# Substitution by Substitution: A Nanobody Against Caltractin

Target, caltractin from Chlamydomonadales (possibly one domain of it): MTAKMGERDSREEIIKAFRLFDDDGSGTITLKDLRRVAKELGENLTDEELQEMIDEADRDGDGEINEEEFIRIMKKTSLF

Starting nanobody, numbered sequentially along the chain: QVQLQESGGGVVGPGGSLRLACAFSGRTSSIGITAWFRQTPGEERDFVAAIRRIFGPTSYGDFVEGRFTITRDNAKNTVNLQMNFLKPEDTADYYCAASKSYFHADHWDYWGQGTQVTVSS

Predicted structure:
Amino acid sequence: MTAKMGERDSREEIIKAFRLFDDDGSGTITLKDLRRVAKELGENLTDEELQEMIDEADRDGDGEINEEEFIRIMKKTSLF
Amino acid sequence: QVQLQESGGGVVGPGGSLRLACAFSGRTSSIGITAWFRQTPGEERDFVAAIRRIFGPTSYGDFVEGRFTITRDNAKNTVNLQMNFLKPEDTADYYCAASKSYFHADHWDYWGQGTQVTVSS
């Protein structure tokens, strides 16, 4: 068995996490949102590292993470 | 480089509890996800739990059934697995693993050497 990540009841928690990042209700997570949350968590992340996070989830290349993209990347291997 | 060291394994009776720790050393700022896996002889590694550095939800394997809790202690640079209500079926080598990915990992960049958990009747 490969190292597949799985959750019992994660959709509601994933949506809650999205809402914490999208403080303004804009519908997307931006670099500014990530910078704010990282500061609140006490993480010393560079803008380059924060951009890497966006790039990992943003397959369409629009520079932001919408709710659908966030849910998809959090459950990426659910089809197996 | 990142090195992972597990601790906290041992022998416990059914219904008992153990707390595993995964200590990180080296360039830990590159880690986005930390996870625990387990393996019994002759079996493939099973996913136990994962915790993300930034993004909220923790993940658990189906067999955990609410009995285990993964937590992160940034001050001590550890990730811990609290295991409660242990069953003989939980007997295995437990490994911590880390990935540079932030949201989801199919591949794990770093592995520890493992710690044995034995639940005997």
């Amino acid at each position: 068995m490969t190292a597949k990540m799985g959750e019992r009841d994660s959709r509601e928690e994933i949506i809650k996490a999205f809402r914490l990042f999208d403080d303004d209700g804009s519908g997307t997570i931006t670099l500014k949102d990530l910078r704010r949350v990282a500061k609140e968590l006490g993480e010393n992340l560079t803008d380059e590292e924060l951009q890497e996070m966006i790039d990992e989830a943003d397959r369409d290349g629009d520079g932001e993470i919408n709710e659908e993209e966030f849910i998809r990347i959090m459950k990426k291997t659910s089809l197996f | 480089q990142v090195q992972l060291q597990e601790s906290g394994g041992g022998v416990v009776g059914p219904g008992g509890s153990l707390r595993l720790a995964c200590a990180f050393s080296g360039r830990t700022s590159s880690i986005g996800i930390t996870a625990w896996f387990r393996q019994t002889p002759g079996e493939e590694r099973d996913f136990v739990a994962a915790i993300r550095r930034i993004f909220g939800p923790t993940s658990y394997g189906d067999f955990v059934e609410g009995r285990f809790t993964i937590t992160r202690d940034n001050a001590k640079n550890t990730v811990n697995l609290q295991m409660n209500f242990l069953k003989p079926e939980d007997t295995a080598d437990y490994y911590c693993a880390a990935s540079k990915s932030y949201f989801h990992a199919d591949h794990w960049d770093y592995w520890g050497q493992g710690t044995q958990v034995t639940v005997s009747s």

Every structure and every statement about binding below is computed; nothing here has been measured.

## Trial 1: Y102K

What happens when the tyrosine at binder position 102, in CDR3, becomes a lysine? The modelled interface deteriorates, and the parent sequence stays as it is. In the parent, Y102 packs against target M53, and its backbone hydrogen-bonds to target E56. The model doesn't place K102 reliably, so its new contacts can't be read. Lysine lacks tyrosine's pairing of aromatic ring and hydroxyl, which may be what this spot favors.

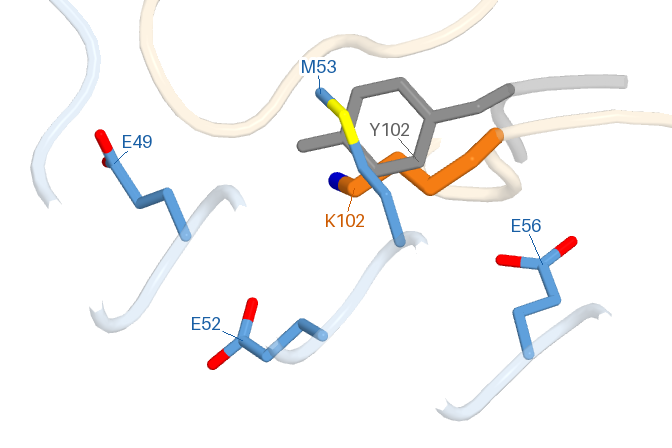
Close-up of Y102K, with the old side chain in gray, the new one in orange and target residues E49, E52, M53 and E56 in blue. Throughout, dashed lines are the polar contacts of just the one model drawn; the discussion ignores those that don't recur across predictions.

## Trial 2: P57A

Can binder position 57, in CDR2, make do with alanine instead of proline? The predicted effect is negative, so P57 remains. That proline packs against target E13, I14 and M74. The position of A57 is uncertain in the model, but alanine is the smaller residue and probably covers less of this patch.

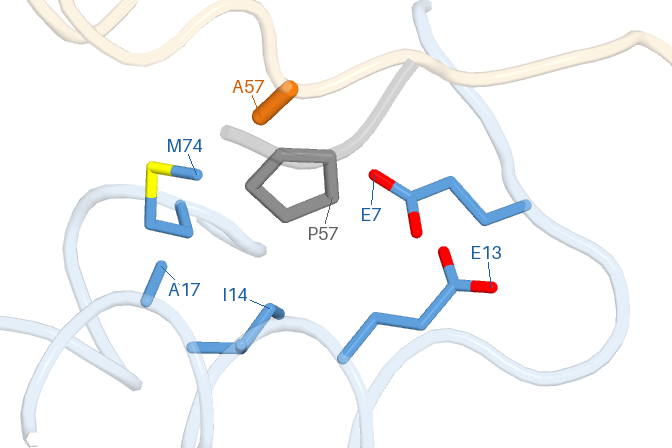
Close-up of P57A, the variant laid onto the parent's pose, with target residues E7, E13, I14, A17 and M74.

## Trial 3: Y102F

Position 102 again: does phenylalanine, which keeps the ring but drops the hydroxyl, serve as well as tyrosine? This is a poorer predicted binder than the parent sequence, which is kept. The parent's contacts are the same as before, with Y102 against target M53 and a backbone hydrogen bond to target E56. F102 has no dependable placement. The ring alone seems not to be enough, though the listed contacts show no job for the hydroxyl.

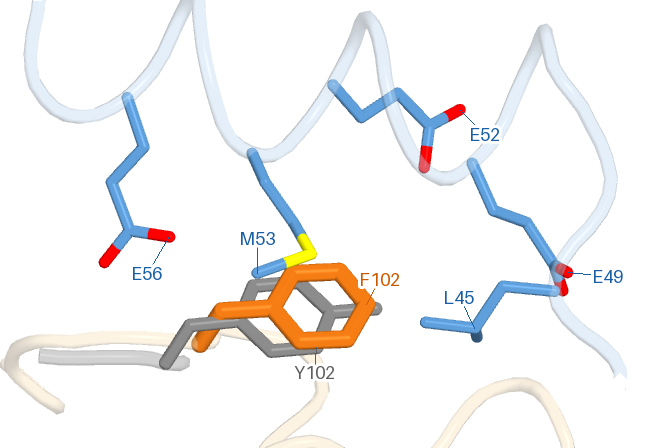
Close-up of Y102F, with target residues L45, E49, E52, M53 and E56.

## Trial 4: I54L, P57V and F103Y

What do three substitutions do together, two in CDR2 (I54L, P57V) and one in CDR3 (F103Y)? The modelled interface improves, and the triple variant becomes the parent sequence.

L54 still packs on target F21, L45 and M53, trading E43 for V37 and A38. V57 keeps all of proline's contacts: target E13, I14 and M74. Y103 gives up packing on target F70 and a backbone hydrogen bond to E56, but its side chain now hydrogen-bonds to the backbone of M53. Nearby, binder T58 gains hydrogen bonds to target E13, and Y102 packs on E52. The new polar bond at 103 may help, but the trial can't divide the credit among the three.

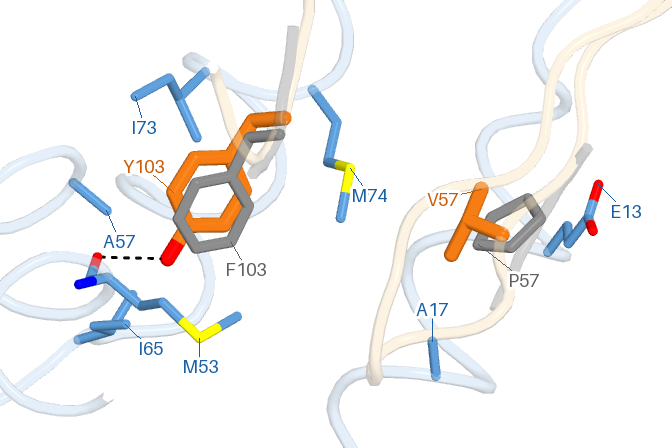
Close-up of F103Y and P57V, with target residues E13, A17, M53, A57, I65, I73 and M74.

## Trial 5: S59R, D106M and W108E

How does the new parent take S59R in CDR2 along with D106M and W108E in CDR3? Badly: the modelled interface deteriorates by a large margin, and none of the three is carried forward. In the parent, S59 hydrogen-bonds to target D9, and D106 forms a backbone-to-backbone hydrogen bond with target A3. W108 packs on target A3 and M5 and also hydrogen-bonds to M1 and A3. None of the new side chains is placed with confidence. Swapping a large aromatic for a charged glutamate beside M5 is a likely cost, but the shares can't be separated.

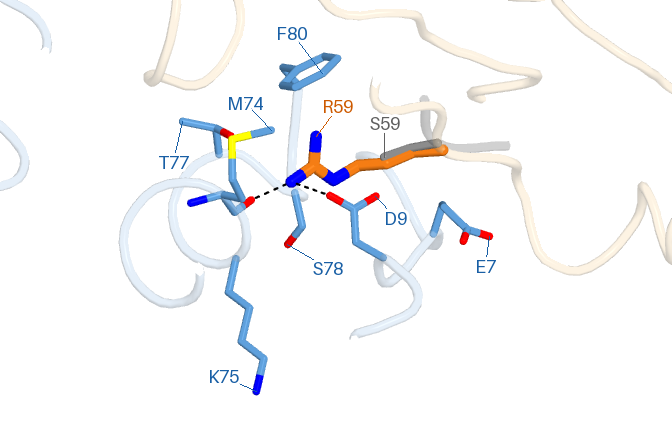
Close-up of S59R, with target residues E7, D9, M74, K75, T77, S78 and F80.

## Trial 6: S59A

And if S59 simply becomes alanine, with nothing else altered? The result is a poorer predicted binder, and serine stays. The hydrogen bond from S59 to target D9 disappears, leaving A59 with only a slight contact to target F80. The whole pose also moves: binder W108 now packs on F80, while L54 loses V37 and the backbone of T58 loses its hydrogen bond to E13. Alanine can't replace serine's polar bond, which may account for part of the drop.

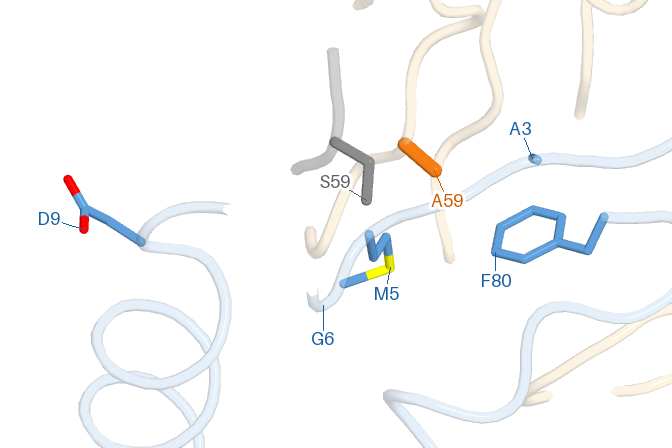
Close-up of S59A, with target residues A3, M5, G6, D9 and F80.

## Trial 7: S30P, Y102S and Y103W

What if S30P in CDR1 is combined with Y102S and Y103W in CDR3? The predicted effect is strongly negative, and the parent sequence is unchanged. S30 has little contact, just a light one with target E49. The tyrosines do more: Y102 packs on target E52 and M53, while Y103 hydrogen-bonds to the backbone of M53 and packs on M53, E56, A57, I73 and M74. The replacements have no trustworthy positions. Losing both tyrosines at once probably hurts, though the trial doesn't say which matters more.

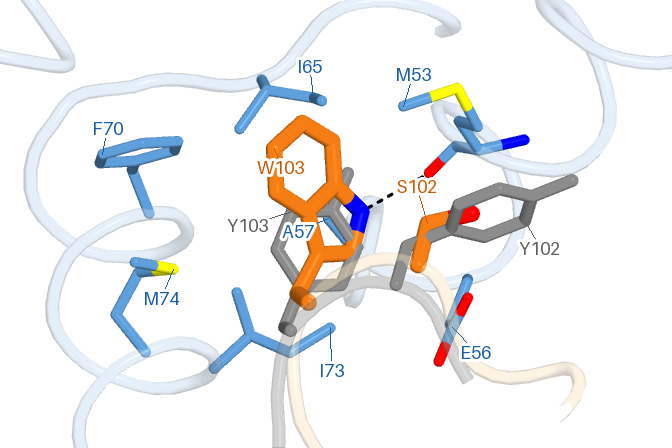
Close-up of Y103W and Y102S, with target residues M53, E56, A57, I65, F70, I73 and M74.

## Trial 8: S29K, A50N and F55L

Does the parent tolerate S29K in CDR1 together with A50N and F55L in CDR2? It does not; this is a much poorer predicted binder, and it is dropped. S29 hydrogen-bonds to target E49, and A50 lightly touches M5. F55 sits among target F21, L34, M53, F70 and M74, a largely hydrophobic group. The new side chains are poorly defined in the model. Leucine is hydrophobic too, but smaller and without a ring, so it may fill that space less well. The other two changes could equally contribute.

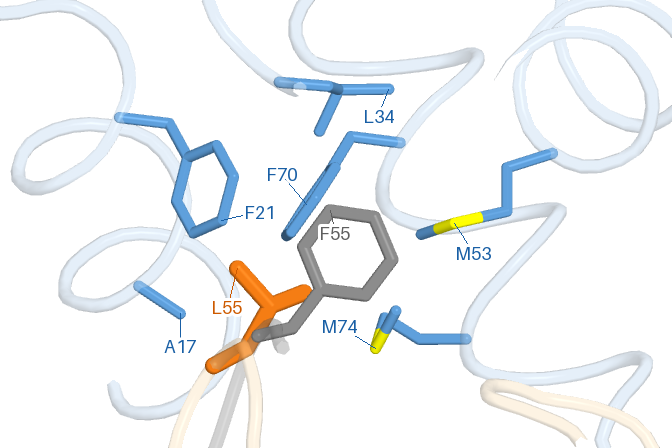
Close-up of F55L, with target residues A17, F21, L34, M53, F70 and M74.

## Trial 9: R52S and S59A

Trial 6 tested S59A alone; what does it do alongside R52S, also in CDR2? Here the predicted effect is positive, and the pair enters the parent sequence.

R52 had a salt bridge with target D9, a hydrogen bond to the backbone of M74 and packing on M74. S52 instead packs on target F80, as does A59. The pose shifts, bringing binder I33 onto target L79 and F80 and F47 onto L79. Some packing is lost: R53 on L45, L54 on V37 and F55 on L34. Less charge near the hydrophobic end of the target may suit it better. Since S59A alone did worse, the gain depends on R52S, by itself or through the pairing.

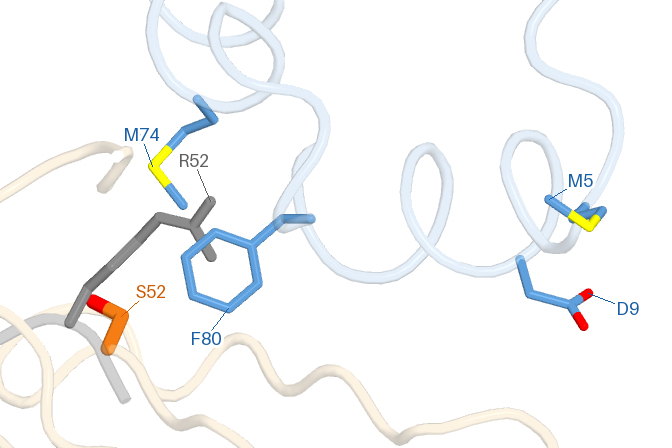
Close-up of R52S, with target residues M5, D9, M74 and F80.

## Trial 10: T34V

Can a change in CDR1 matter at a position with no steady contact to the target? T34V suggests so: it is a better predicted binder and becomes the parent sequence. Neither T34 nor V34 holds a lasting contact, and the one listed difference is a loss, binder R53 no longer packing on target E43. The contacts don't explain the improvement.

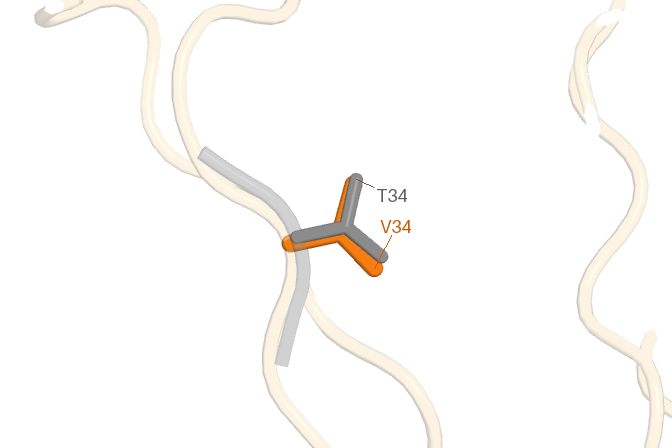
Close-up of T34V, with no target residue near enough to be drawn.

## Trial 11: I31V

What does trimming isoleucine to valine at binder position 31, also in CDR1, do? The modelled interface improves again, and V31 is carried forward. As with position 34, neither the old nor the new residue has a steady target contact, and no other contact is listed as changing. The reason remains open.

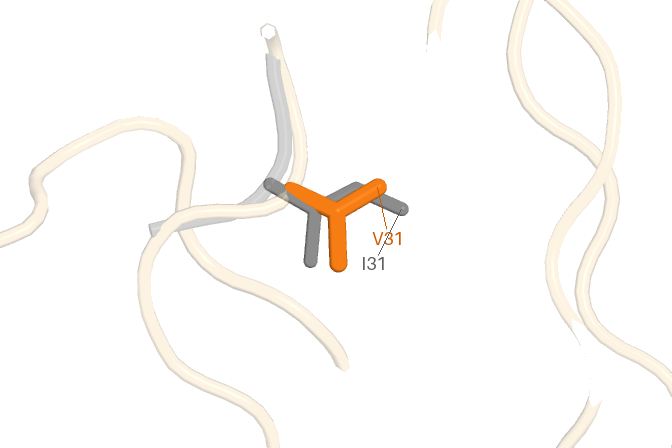
Close-up of I31V, with no target residue near enough to be drawn.

## Trial 12: S52D and L54M

How do S52D and L54M, both in CDR2, fare together? The modelled interface deteriorates sharply, so S52 and L54 stay. In the parent, S52 packs on target F80, and L54 packs on F21, A38 and M53. Neither new side chain can be located with confidence. A negative charge beside the aromatic F80 looks unfavorable, but L54M may share the blame.

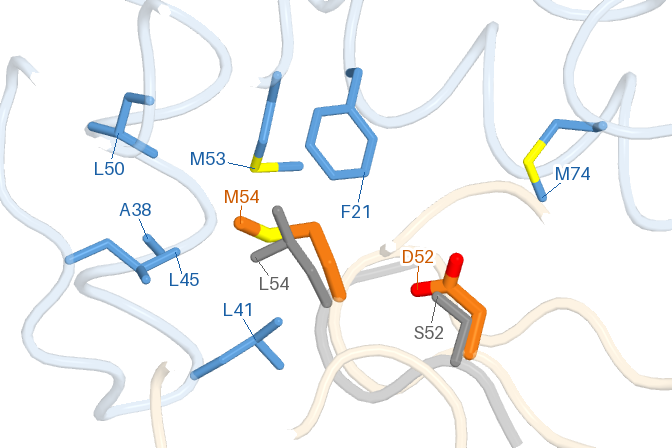
Close-up of L54M and S52D, with target residues F21, A38, L41, L45, L50, M53 and M74.

## Trial 13: F55R, G56N and D106G

What follows from F55R and G56N in CDR2 with D106G in CDR3? A much poorer predicted binder; the parent sequence is kept. F55 packs on target F21, L34, M53 and F70, G56 just grazes E13, and D106 packs on T77. The new residues lack reliable placements. Putting arginine's charge among hydrophobic side chains is a plausible main cost, though not an isolated one.

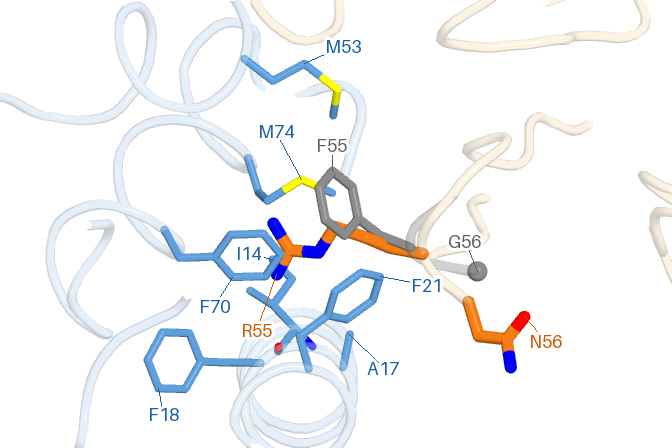
Close-up of F55R and G56N, the variant laid onto the parent's pose, with target residues I14, A17, F18, F21, M53, F70 and M74.

## Trial 14: A50Y

Is there room for a tyrosine at binder position 50, in CDR2? Apparently not: the predicted effect is strongly negative, and A50 stays. This small alanine packs on target L79. Y50 has no clear position in the model, but its far greater bulk may not fit there.

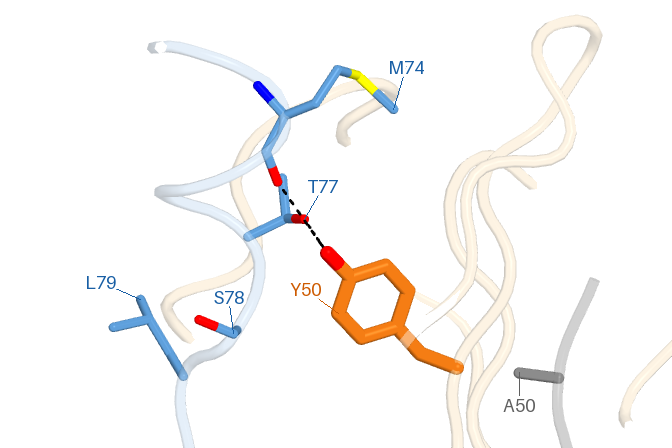
Close-up of A50Y, with target residues M74, T77, S78 and L79.

## Trial 15: S29D, V57I and S101L

What do S29D in CDR1, V57I in CDR2 and S101L in CDR3 do as a set? The modelled interface deteriorates greatly, and all three are set aside. S29 hydrogen-bonds to target E49, V57 packs on E13, I14, M74 and F80, and S101 has a slight contact with E56. The replacements aren't resolved. Aspartate facing E49 would bring two negative charges together, a likely penalty, but no one change can be singled out.

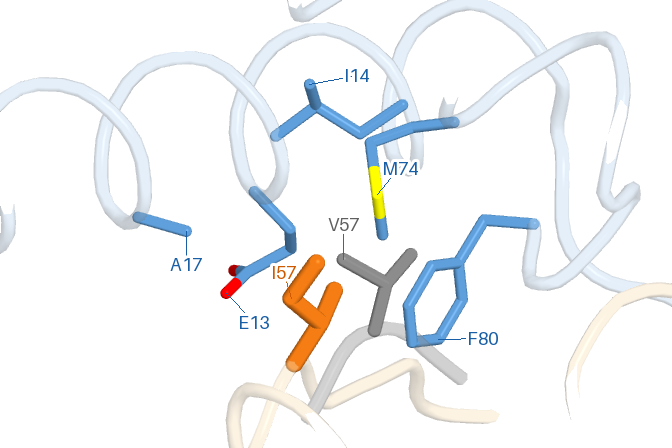
Close-up of V57I, with target residues E13, I14, A17, M74 and F80.

## Trial 16: Y103V

Can valine take over from tyrosine at binder position 103, in CDR3? It makes a much poorer predicted binder, so Y103 remains. The tyrosine side chain hydrogen-bonds to the backbone of target M53 and packs on M53, E56, A57, F70, I73 and M74. V103 isn't placed reliably. Valine has neither the ring nor the hydroxyl, so it probably forfeits both kinds of contact.

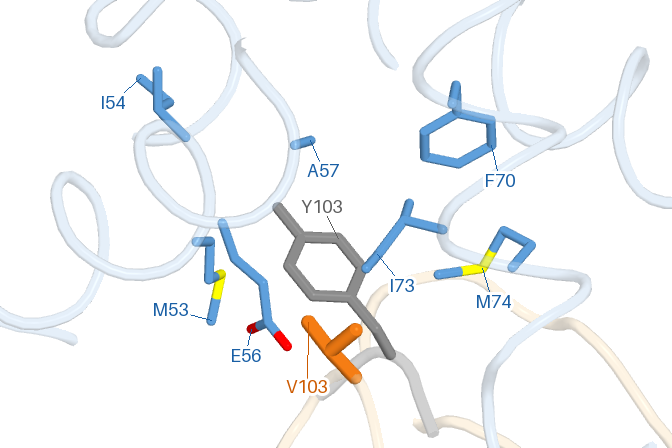
Close-up of Y103V, with target residues M53, I54, E56, A57, F70, I73 and M74.

## Trial 17: I51L, S52K and F55P

How does CDR2 respond to I51L, S52K and F55P at once? The predicted effect is strongly negative, and the parent sequence is retained. Position 51 keeps its slight contact with target F80, and K52 packs on M74 as well as F80. P55 still reaches F21 and adds A17 and L20, but loses L34, M53 and F70. The pose shifts: binder R72 gains a salt bridge with E43, while I33 and A50 lose their packing on L79. Proline lacks the aromatic ring of F55, a probable part of the cost.

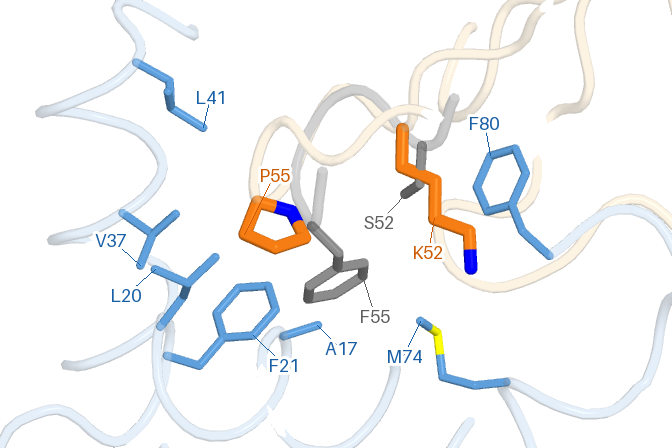
Close-up of F55P and S52K, with target residues A17, L20, F21, V37, L41, M74 and F80.

## Trial 18: S101K

Would a lysine at binder position 101, in CDR3, suit the acidic residue nearby? The model says no: the interface deteriorates by a wide margin, and S101 stays. The serine has only a slight contact with target E56, and K101 has no settled position. Opposite charges should attract, so the contacts don't explain this result.

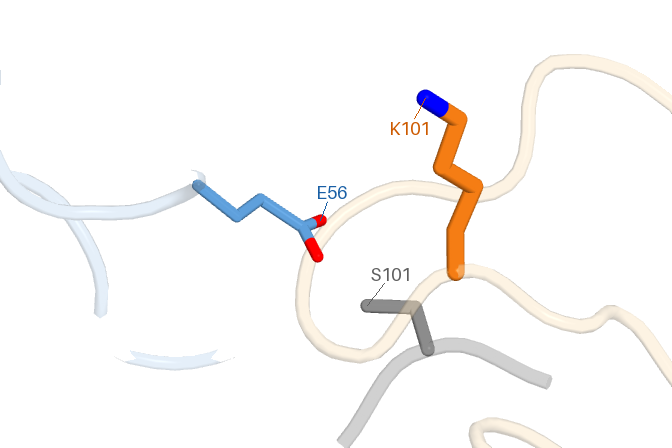
Close-up of S101K, with target residue E56.

## Trial 19: Y103M

If valine is too small at position 103, is the longer, hydrophobic methionine enough? It is still a much poorer predicted binder, and Y103 is kept. M103 packs on target M53, A57, F70 and I73, but loses E56, M74 and the hydrogen bond to the backbone of M53. Elsewhere, binder I33 loses L79, S52 loses F80 and D106 loses T77, while A50 gains F80. Hydrophobic contact alone seems insufficient here.

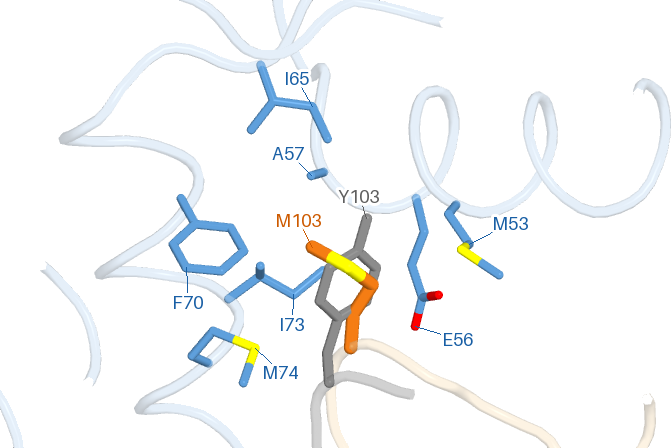
Close-up of Y103M, with target residues M53, E56, A57, I65, F70, I73 and M74.

The best design overall is the parent sequence as it stood after trial 11, and it is a far better predicted binder than the starting nanobody: QVQLQESGGGVVGPGGSLRLACAFSGRTSSVGIVAWFRQTPGEERDFVAAISRLFGVTAYGDFVEGRFTITRDNAKNTVNLQMNFLKPEDTADYYCAASKSYYHADHWDYWGQGTQVTVSS

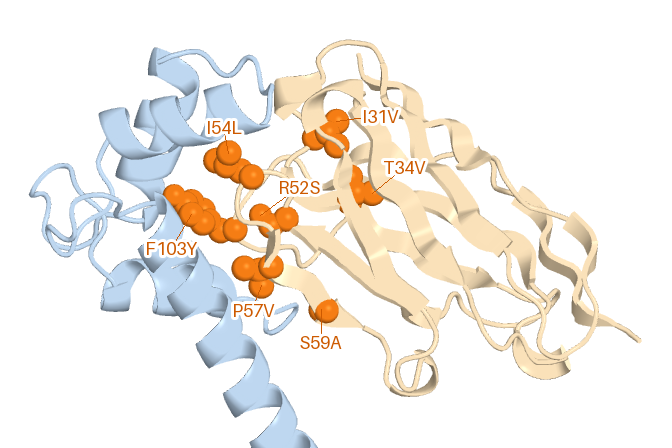
The whole final complex, with the target in pale blue, the binder in pale orange and the side chains that differ from the start as orange spheres.

## What this target wants from a binder

The predictions favor a tyrosine at binder position 103, packed among target M53, A57, F70, I73 and M74 and hydrogen-bonded to the backbone of M53. Valine and methionine each fail there alone. Tyrosine is also favored at 102, against M53, where lysine and phenylalanine each did worse in the starting design.

In CDR2, F55 fills a hydrophobic pocket formed by target F21, L34, M53 and F70. Leucine, arginine and proline all accompany poorer predictions, though always with other substitutions. L54 and V57 also belong to the favored set, and alanine at 57 was poorer than the original proline.

Around target L79 and F80, small residues are favored: A50, S52 and A59. Tyrosine at 50 is strongly disfavored, and A59 helps only alongside S52. Charged residues at 52 did badly too, but only in combinations.

At the edges, S29 hydrogen-bonds to target E49, and S101 is best left small and uncharged, since lysine there is costly. Finally, V31 and V34 improve the prediction without steady target contacts, a reminder that a contact list doesn't explain everything.